Student: The target is a glutamine amidotransferase domain-containing protein: MKVDTILVFDFGGQYCHLIARRVRENHVYSEIVPYDTTTEEIVRLKEKFNIKGIILSGGPLEVYAESSPKLDKKILDLGIPILGIS

The starting nanobody is: QVQLQESGGGLVQAGGSLRLSCTTSGFTNSLVVFSWFRQAPGEEREFVGEIIAILGLTRYADSVKGRFTISRDNAKNTFYLQMNSLKTEDTAVYYCARLKNYLARTSDPSAYDPWGQGTQVTVSS

Predicted starting complex, target first:
């Protein structure tokens, strides 16, 4: 059984580790990944982990916008819940 | 499949307290945001507050801040709205709703699906 996991995308700032800790305090595993992690890399992570959500953490909110050049837009098509937190 | 059911509404005197419940289904260790909304007759649905379930983080509308508290009981898949110091202007149908998988949190009702059926809260003077 693959462990339930929340990925935290690191767009900068200090909050990624706090967020990951809060997820782990709720007994769910968390991995912090670079902001430019690709859809292919996430598919590989799904081989090891049961990915239950993606949190986009740090940076200006415009980096989360659909027009942002920093997010691999194909990630939106994976069917994984995504939430932005600034 | 996500389903939401509110309960706990009723008639209460001004200055009193009431606790609403939102029972959920199909959520285990998933990233979800739940919100409470309310709607008075002839008005649009108004954001009351939210909880990011896995983080335990809450946010409230200014009109209820300090009086209302949102909490979660993970063992029961239930979210609560504790309403204290109730005022007659708090009279409304109260709804719980789930934020769709959008990149930014919002108080816009169109960003939420599904919705509960609603529970009436009436605050009398």
């Amino acid at each position: 059984m693959k462990v339930d996991t929340i990925l935290v995308f690191d767009f900068g700032g200090q909050y990624c580790h706090l967020i990951a800790r809060r997820v782990r305090e709720n007994h769910v595993y968390s991995e912090i990944v670079p902001y430019d992690t690709t859809t292919e890399e996430i598919v590989r992570l799904k081989e090891k982990f049961n990915i239950k959500g993606i949190i986009l953490s740090g940076g200006p909110l415009e980096v989360y916008a659909e027009s942002s050049p920093k997010l691999d837009k194909k990630i939106l098509d994976l069917g994984i819940p995504i939430l932005g937190i600034s | 499949q996500v389903q939401l059911q509110e309960s706990g509404g009723g008639l209460v005197q001004a200055g009193g307290s009431l606790r609403l419940s939102c029972t959920t289904s199909g959520f285990t260790n998933s990233l979800v945001v739940f919100s409470w909304f309310r709607q008075a007759p002839g008005e649009e649905r108004e954001f009351v507050g939210e909880i990011i379930a896995i983080l335990g983080l809450t946010r409230y509308a200014d009109s209820v801040k300090g009086r209302f508290t949102i909490s979660r009981d993970n063992a029961k898949n239930t979210f609560y709205l504790q309403m204290n110091s109730l005022k007659t202007e708090d009279t409304a149908v109260y709804y719980c709703a789930r934020l769709k998988n959008y990149l930014a949190r919002t108080s816009d009702p169109s960003a939420y699906d599904p919705w509960g059926q609603g529970t009436q809260v009436t605050v009398s003077s």

Tutor: None of these binders has been made or tested, so all structures and outcomes are predictions.

Student: Numbering each chain sequentially, what does the binder edit Arg105Lys do in CDR3?

Tutor: Predicted affinity falls, so the parent sequence stays. Arg105 rests against target Leu83, while the lysine candidate cannot be placed reliably. Both are positive, which suggests that charge alone is not what arginine supplies.

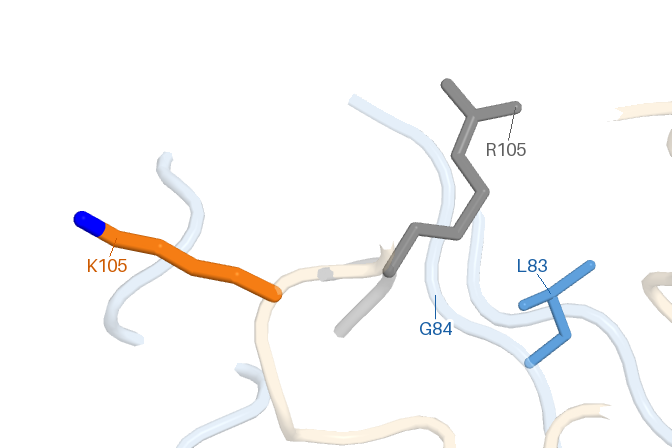
Arg105Lys overlaid on the parent's pose near target Leu83 and Gly84, with the old side chain gray, the new one orange and target residues blue. Only one of the repeated predictions is pictured each time, with dashes for its possible hydrogen bonds; the text follows the consensus of the predictions, so the two can differ.

Student: What about Leu103Phe in the same loop?

Tutor: It is superior by the score and becomes the parent sequence. Phenylalanine keeps the backbone hydrogen bond with target Gly84 and the contacts with Leu76 and Ile82, and also reaches Ala65, Glu66 and Leu71. The larger ring probably covers more of this partly hydrophobic surface.

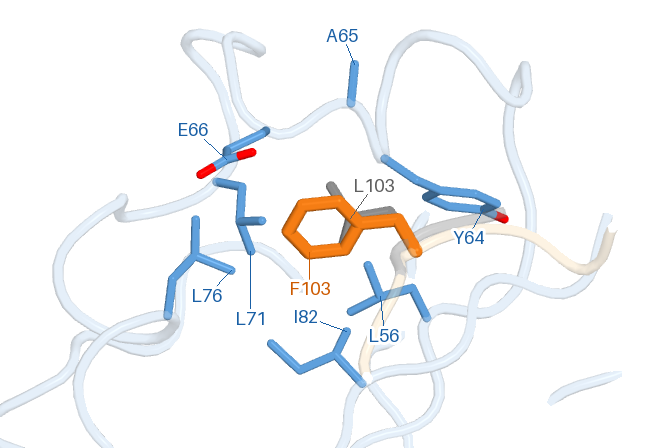
Leu103Phe among target Ala65, Glu66, Leu71, Leu76 and Ile82.

Student: And nearby Asn101Phe?

Tutor: Predicted affinity is about level, so Asn101 stays. The ring loses asparagine's contact with target Pro81, but binder Tyr102 takes it up, perhaps compensating.

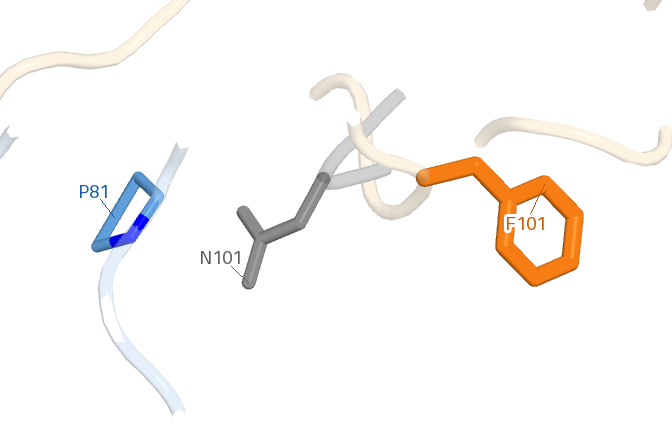
Asn101Phe beside target Pro81.

Student: What happens with Gly56Thr in CDR2?

Tutor: The modelled interaction gets stronger, and the edit is kept. Glycine only grazes target Arg22. Threonine hydrogen-bonds to Arg22 through its backbone and also bonds to Asn26, so a small polar residue seems to suit this target helix.

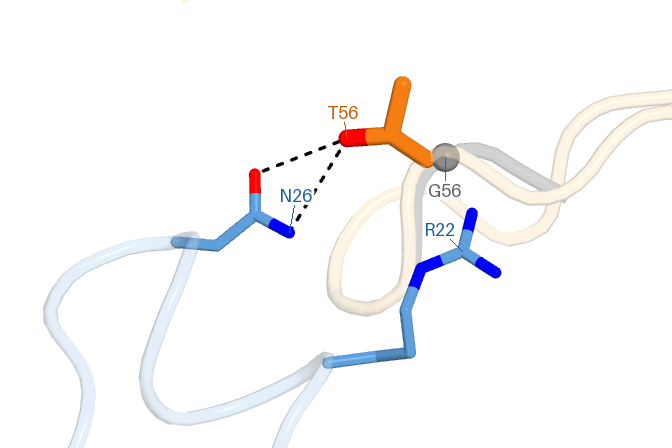
Gly56Thr with target Arg22 and Asn26.

Student: And Ser30Ile in CDR1?

Tutor: The score hardly moves, and the parent sequence stands. A hydrogen bond to target Lys52 gives way to packing against Val28 and Lys52, while binder Asn29 leaves target Asp4 and Val28 for Pro81. These exchanges may cancel.

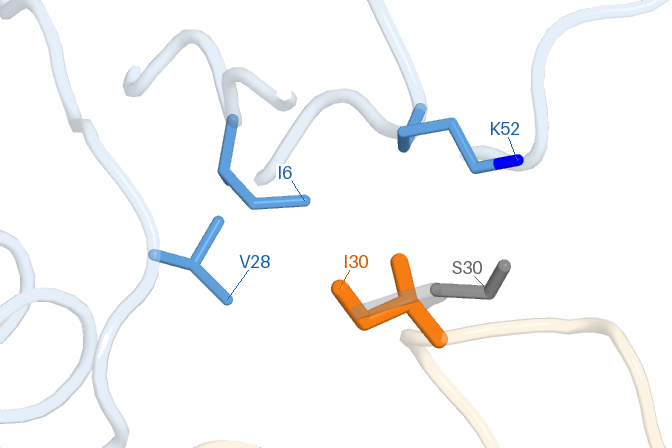
Ser30Ile near target Ile6, Val28 and Lys52.

Student: How does a candidate with Leu31Ile, Val33Ala, Leu55Val and Thr56Asn fare?

Tutor: It is inferior by the score and is dropped. In CDR1, positions 31 and 33 both lose target Leu83, and Ile31 gains target Ile6 but lacks the backbone bond with Lys52. In CDR2, the shorter Val55 no longer reaches target Ile55, and Asn56 loses threonine's hydrogen bonds. Any of these could contribute.

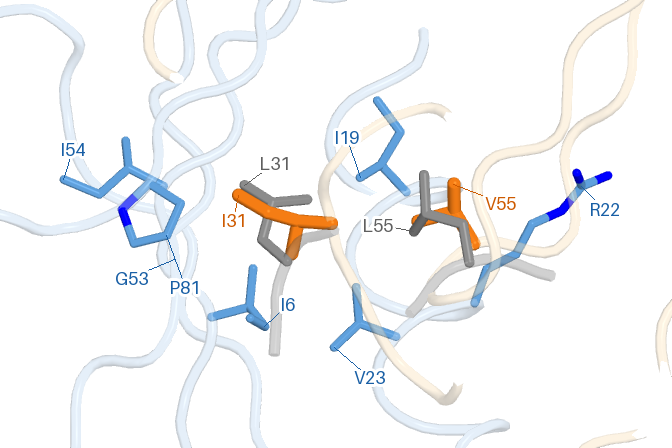
Leu31Ile and Leu55Val with target Ile6, Arg22, Gly53, Ile54 and Pro81.

Student: What about Ser30Ile, Leu57Met, Phe103Leu and Arg105Leu together?

Tutor: Predicted affinity rises, and this becomes the parent sequence. Leu105 settles against target Leu83, which arginine only skims in the preceding parent, a sensible hydrophobic pairing. Binder Ile30 again trades a hydrogen bond for packing, and binder Leu55 gains target Ile19. Met57 in CDR2, like leucine, hardly meets target Arg22. Position 103 gives up target Leu76 and the Gly84 bond for Ile82. No single edit can take the credit.

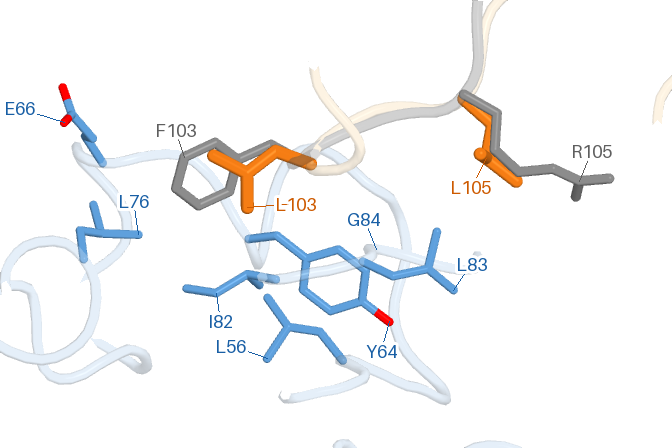
Phe103Leu and Arg105Leu near target Leu76, Ile82, Leu83 and Gly84.

Student: And Leu31Phe, Ile52Leu, Ile54Asn and Tyr102Phe?

Tutor: That is a large predicted loss, and none is kept. The model finds no dependable arrangement for this candidate. In the parent sequence, Leu31 lies against target Gly53, Ile55, Pro81 and Ile82, and binder Ile54 against target Val23 and Val28. Crowding at 31 or polarity at 54 could be responsible, but neither is isolated.

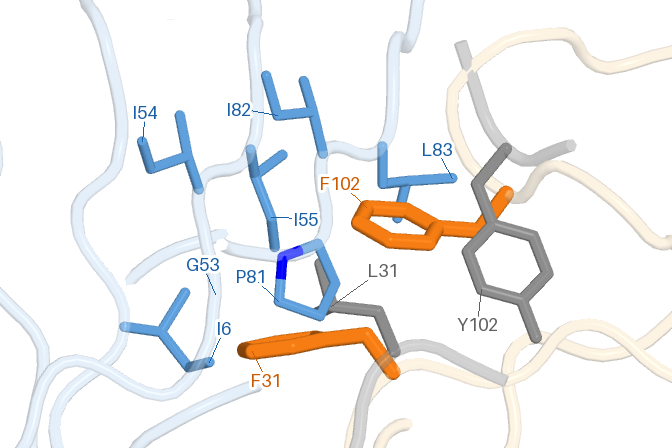
Leu31Phe and Tyr102Phe overlaid on the parent's pose near target Gly53, Ile55, Pro81, Ile82 and Leu83.

Student: What comes of Ile30Asp, Ala53Asn, Thr56His and Tyr102Asp?

Tutor: This candidate is less likely to bind, by the model, and is set aside. Asp30 forms a salt bridge with target Lys52 but loses Val28. Binder His56 lacks threonine's hydrogen bonds, and Asn53 makes no lasting contact. Asp102 shifts its backbone bond from target Gly84 to Leu83 and loses the packing there. The salt bridge apparently cannot offset the rest.

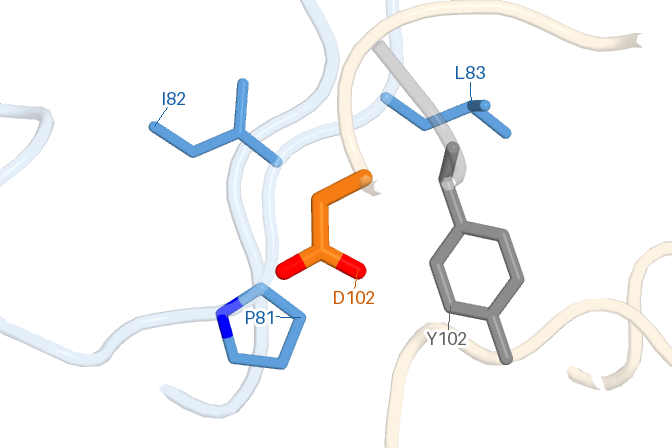
Tyr102Asp beside target Pro81, Ile82 and Leu83.

Student: And Leu55Phe alone, in CDR2?

Tutor: Predicted affinity falls sharply, so leucine stays. The ring retains leucine's contacts with target Ile19, Arg22 and Ile55 and adds Val23 and Ile85, so the contacts do not explain the result. The extra bulk may strain the fit.

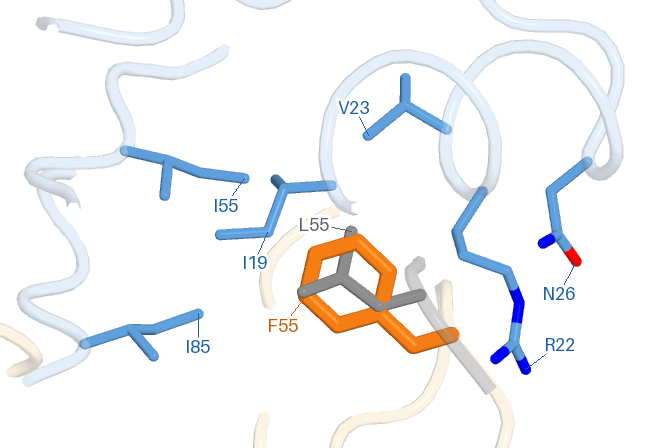
Leu55Phe among target Ile19, Arg22, Val23, Ile55 and Ile85.

Student: What does Leu105Ile do?

Tutor: It roughly ties by the score and is not adopted. Both isomers lie against target Leu83, which seems to tolerate either branching pattern.

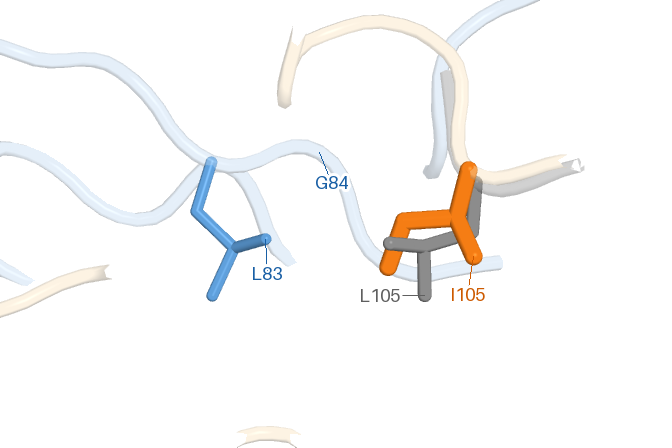
Leu105Ile beside target Leu83 and Gly84.

Student: How about Asn29Ile in CDR1?

Tutor: The modelled interaction gets weaker, so Asn29 remains. Isoleucine loses the contact with target Pro81, although binder Tyr102 picks it up and Ile30 reaches target Asp4. A hydrophobic side chain left without a partner may be the cost.

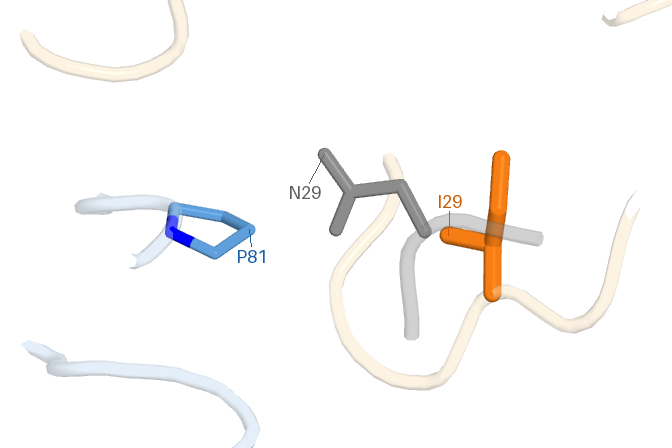
Asn29Ile near target Pro81.

Student: And Tyr102Phe by itself?

Tutor: Predicted affinity is essentially unchanged, and tyrosine stays. Without the hydroxyl, the residue only brushes target Ile82 and Leu83 and loses its backbone bond with Gly84. The contacts do not explain why this costs so little.

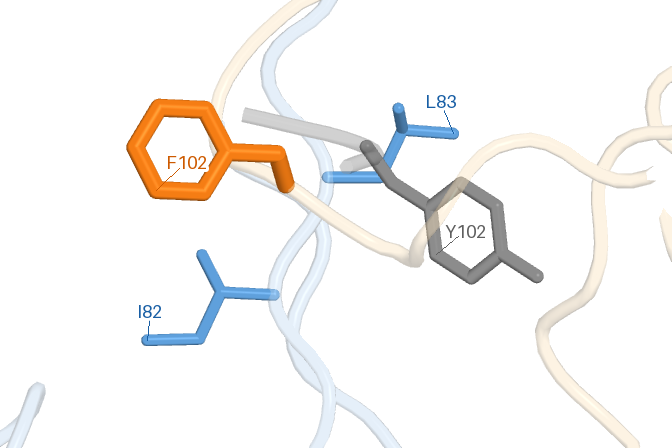
Tyr102Phe beside target Ile82 and Leu83.

Student: What about Thr56Leu?

Tutor: It brings a predicted loss and is discarded. Leucine has no hydroxyl and makes neither hydrogen bond to target Arg22 and Asn26, while binder Leu55 stops packing against Arg22. This supports the idea that threonine's bonds matter.

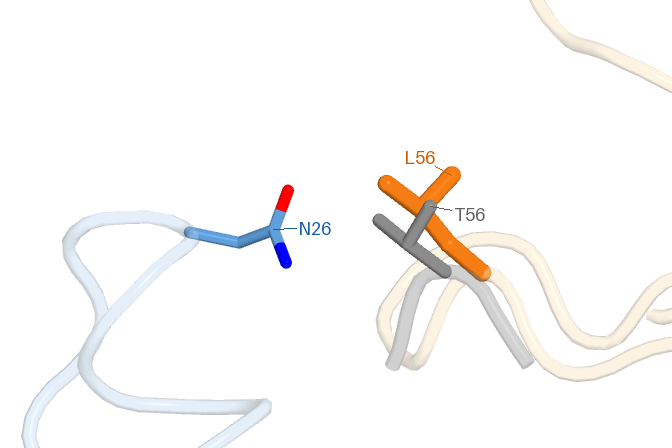
Thr56Leu near target Asn26.

Student: And Asn29Tyr, Val33Ile, Thr56Ala and Leu103Asn together?

Tutor: The candidate is far inferior by the score, so the parent sequence stands. Its placement is too uncertain to read contacts from. Alanine removes the hydroxyl at 56, and asparagine puts a polar group where leucine meets target Ile82. Both are plausible costs, but the edits cannot be separated.

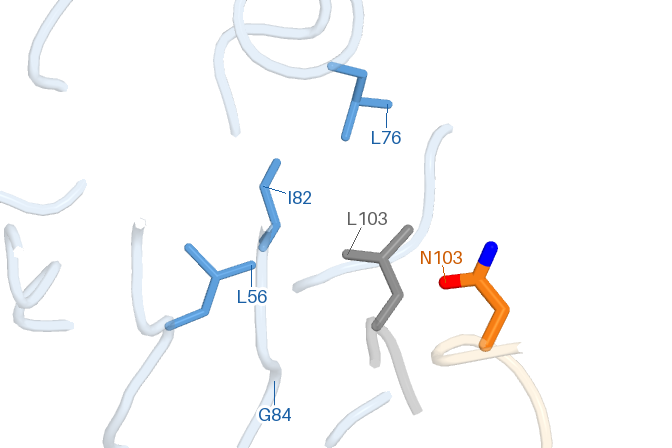
Leu103Asn overlaid on the parent's pose near target Leu56, Leu76, Ile82 and Gly84.

Student: How do Thr56Leu, Tyr102Met, Leu103Phe and Asp108Ser combine?

Tutor: The modelled interaction is about as strong as before, and none is carried forward. Binder Leu56 loses the bonds to the helix, Met102 sits loosely, and position 108 in CDR3 has no stable contact either way. Phe103, however, meets target Leu56, Tyr64, Leu76 and Ile82, with backbone bonds to Ile82 and Gly84, which may balance the losses.

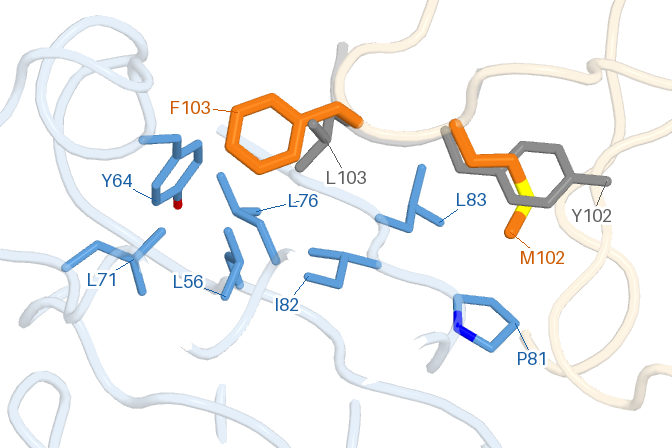
Leu103Phe and Tyr102Met with target Leu56, Tyr64, Leu76, Ile82 and Leu83.

Student: What about Leu55Gln, Met57Glu, Tyr102Met and Leu103Gln?

Tutor: By the model, this candidate is much less likely to bind, and it is dropped. No trustworthy complex emerges. Polar glutamines replace leucines that cover target Ile19, Ile55 and Ile82, so lost hydrophobic packing is a reasonable guess.

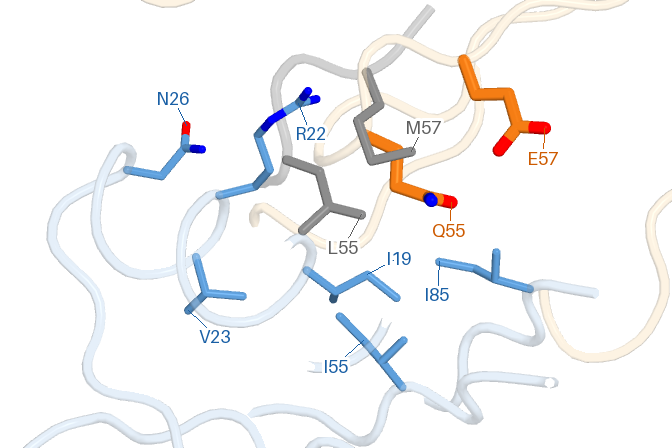
Leu55Gln and Met57Glu overlaid on the parent's pose near target Ile19, Arg22, Asn26 and Ile55.

Student: And Tyr102Met by itself?

Tutor: It gives a predicted gain and is kept. Like tyrosine, methionine lies against target Leu83 and makes the backbone bond with Gly84, while binder Asn29 loses target Pro81. The flexible side chain may fit more comfortably, though the contacts alone do not explain the gain.

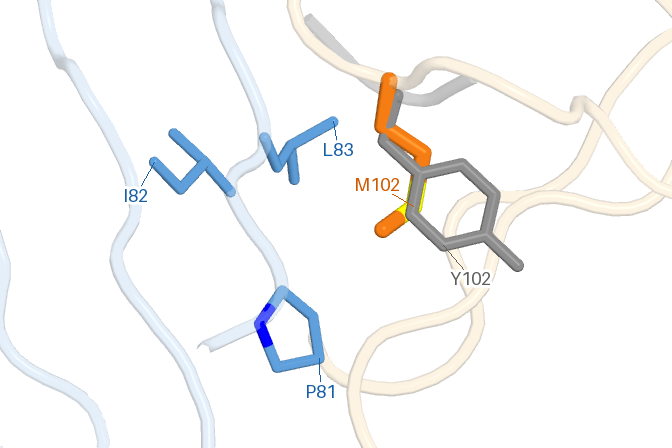
Tyr102Met beside target Pro81, Ile82 and Leu83.

Student: Which candidate ranks highest overall?

Tutor: That one, which is far superior to the start by the score and has a confidently predicted interface. It carries Ser30Ile, Gly56Thr, Leu57Met, Tyr102Met and Arg105Leu: QVQLQESGGGLVQAGGSLRLSCTTSGFTNILVVFSWFRQAPGEEREFVGEIIAILTMTRYADSVKGRFTISRDNAKNTFYLQMNSLKTEDTAVYYCARLKNMLALTSDPSAYDPWGQGTQVTVSS

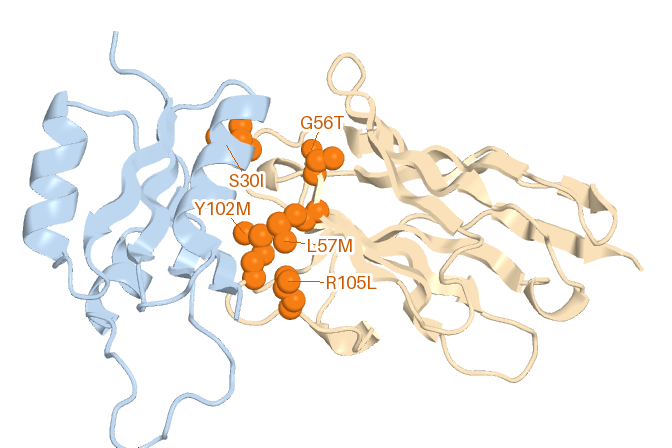
The whole final complex, with the target pale blue, the binder pale orange and side chains that differ from the start as orange spheres.

Student: So what does this target want from a binder?

Tutor: The predictions favor hydrophobic side chains along its strands. Binder Leu31, Ile52, Met102 and Leu105 gather around target Leu83, and isoleucine serves about equally at 105. Binder Leu103 covers target Ile82, though phenylalanine is superior by the score where that edit is isolated. Binder Ile30 meets target Ile6, Val28 and Lys52.

At the helix, they favor aliphatic packing edged with hydrogen bonds. Binder Ile54 and Leu55 cover target Val23 and Ile19, with backbone bonds to Asn26 and Arg22, and framework Arg72 also bonds to target Asn26. Small, polar threonine is preferred at binder position 56.

They argue against phenylalanine at binder position 55, leucine at 56, isoleucine at 29 and lysine at 105. Polar replacements at 54, 55 and 103 also look best avoided, though that evidence comes only from combined edits.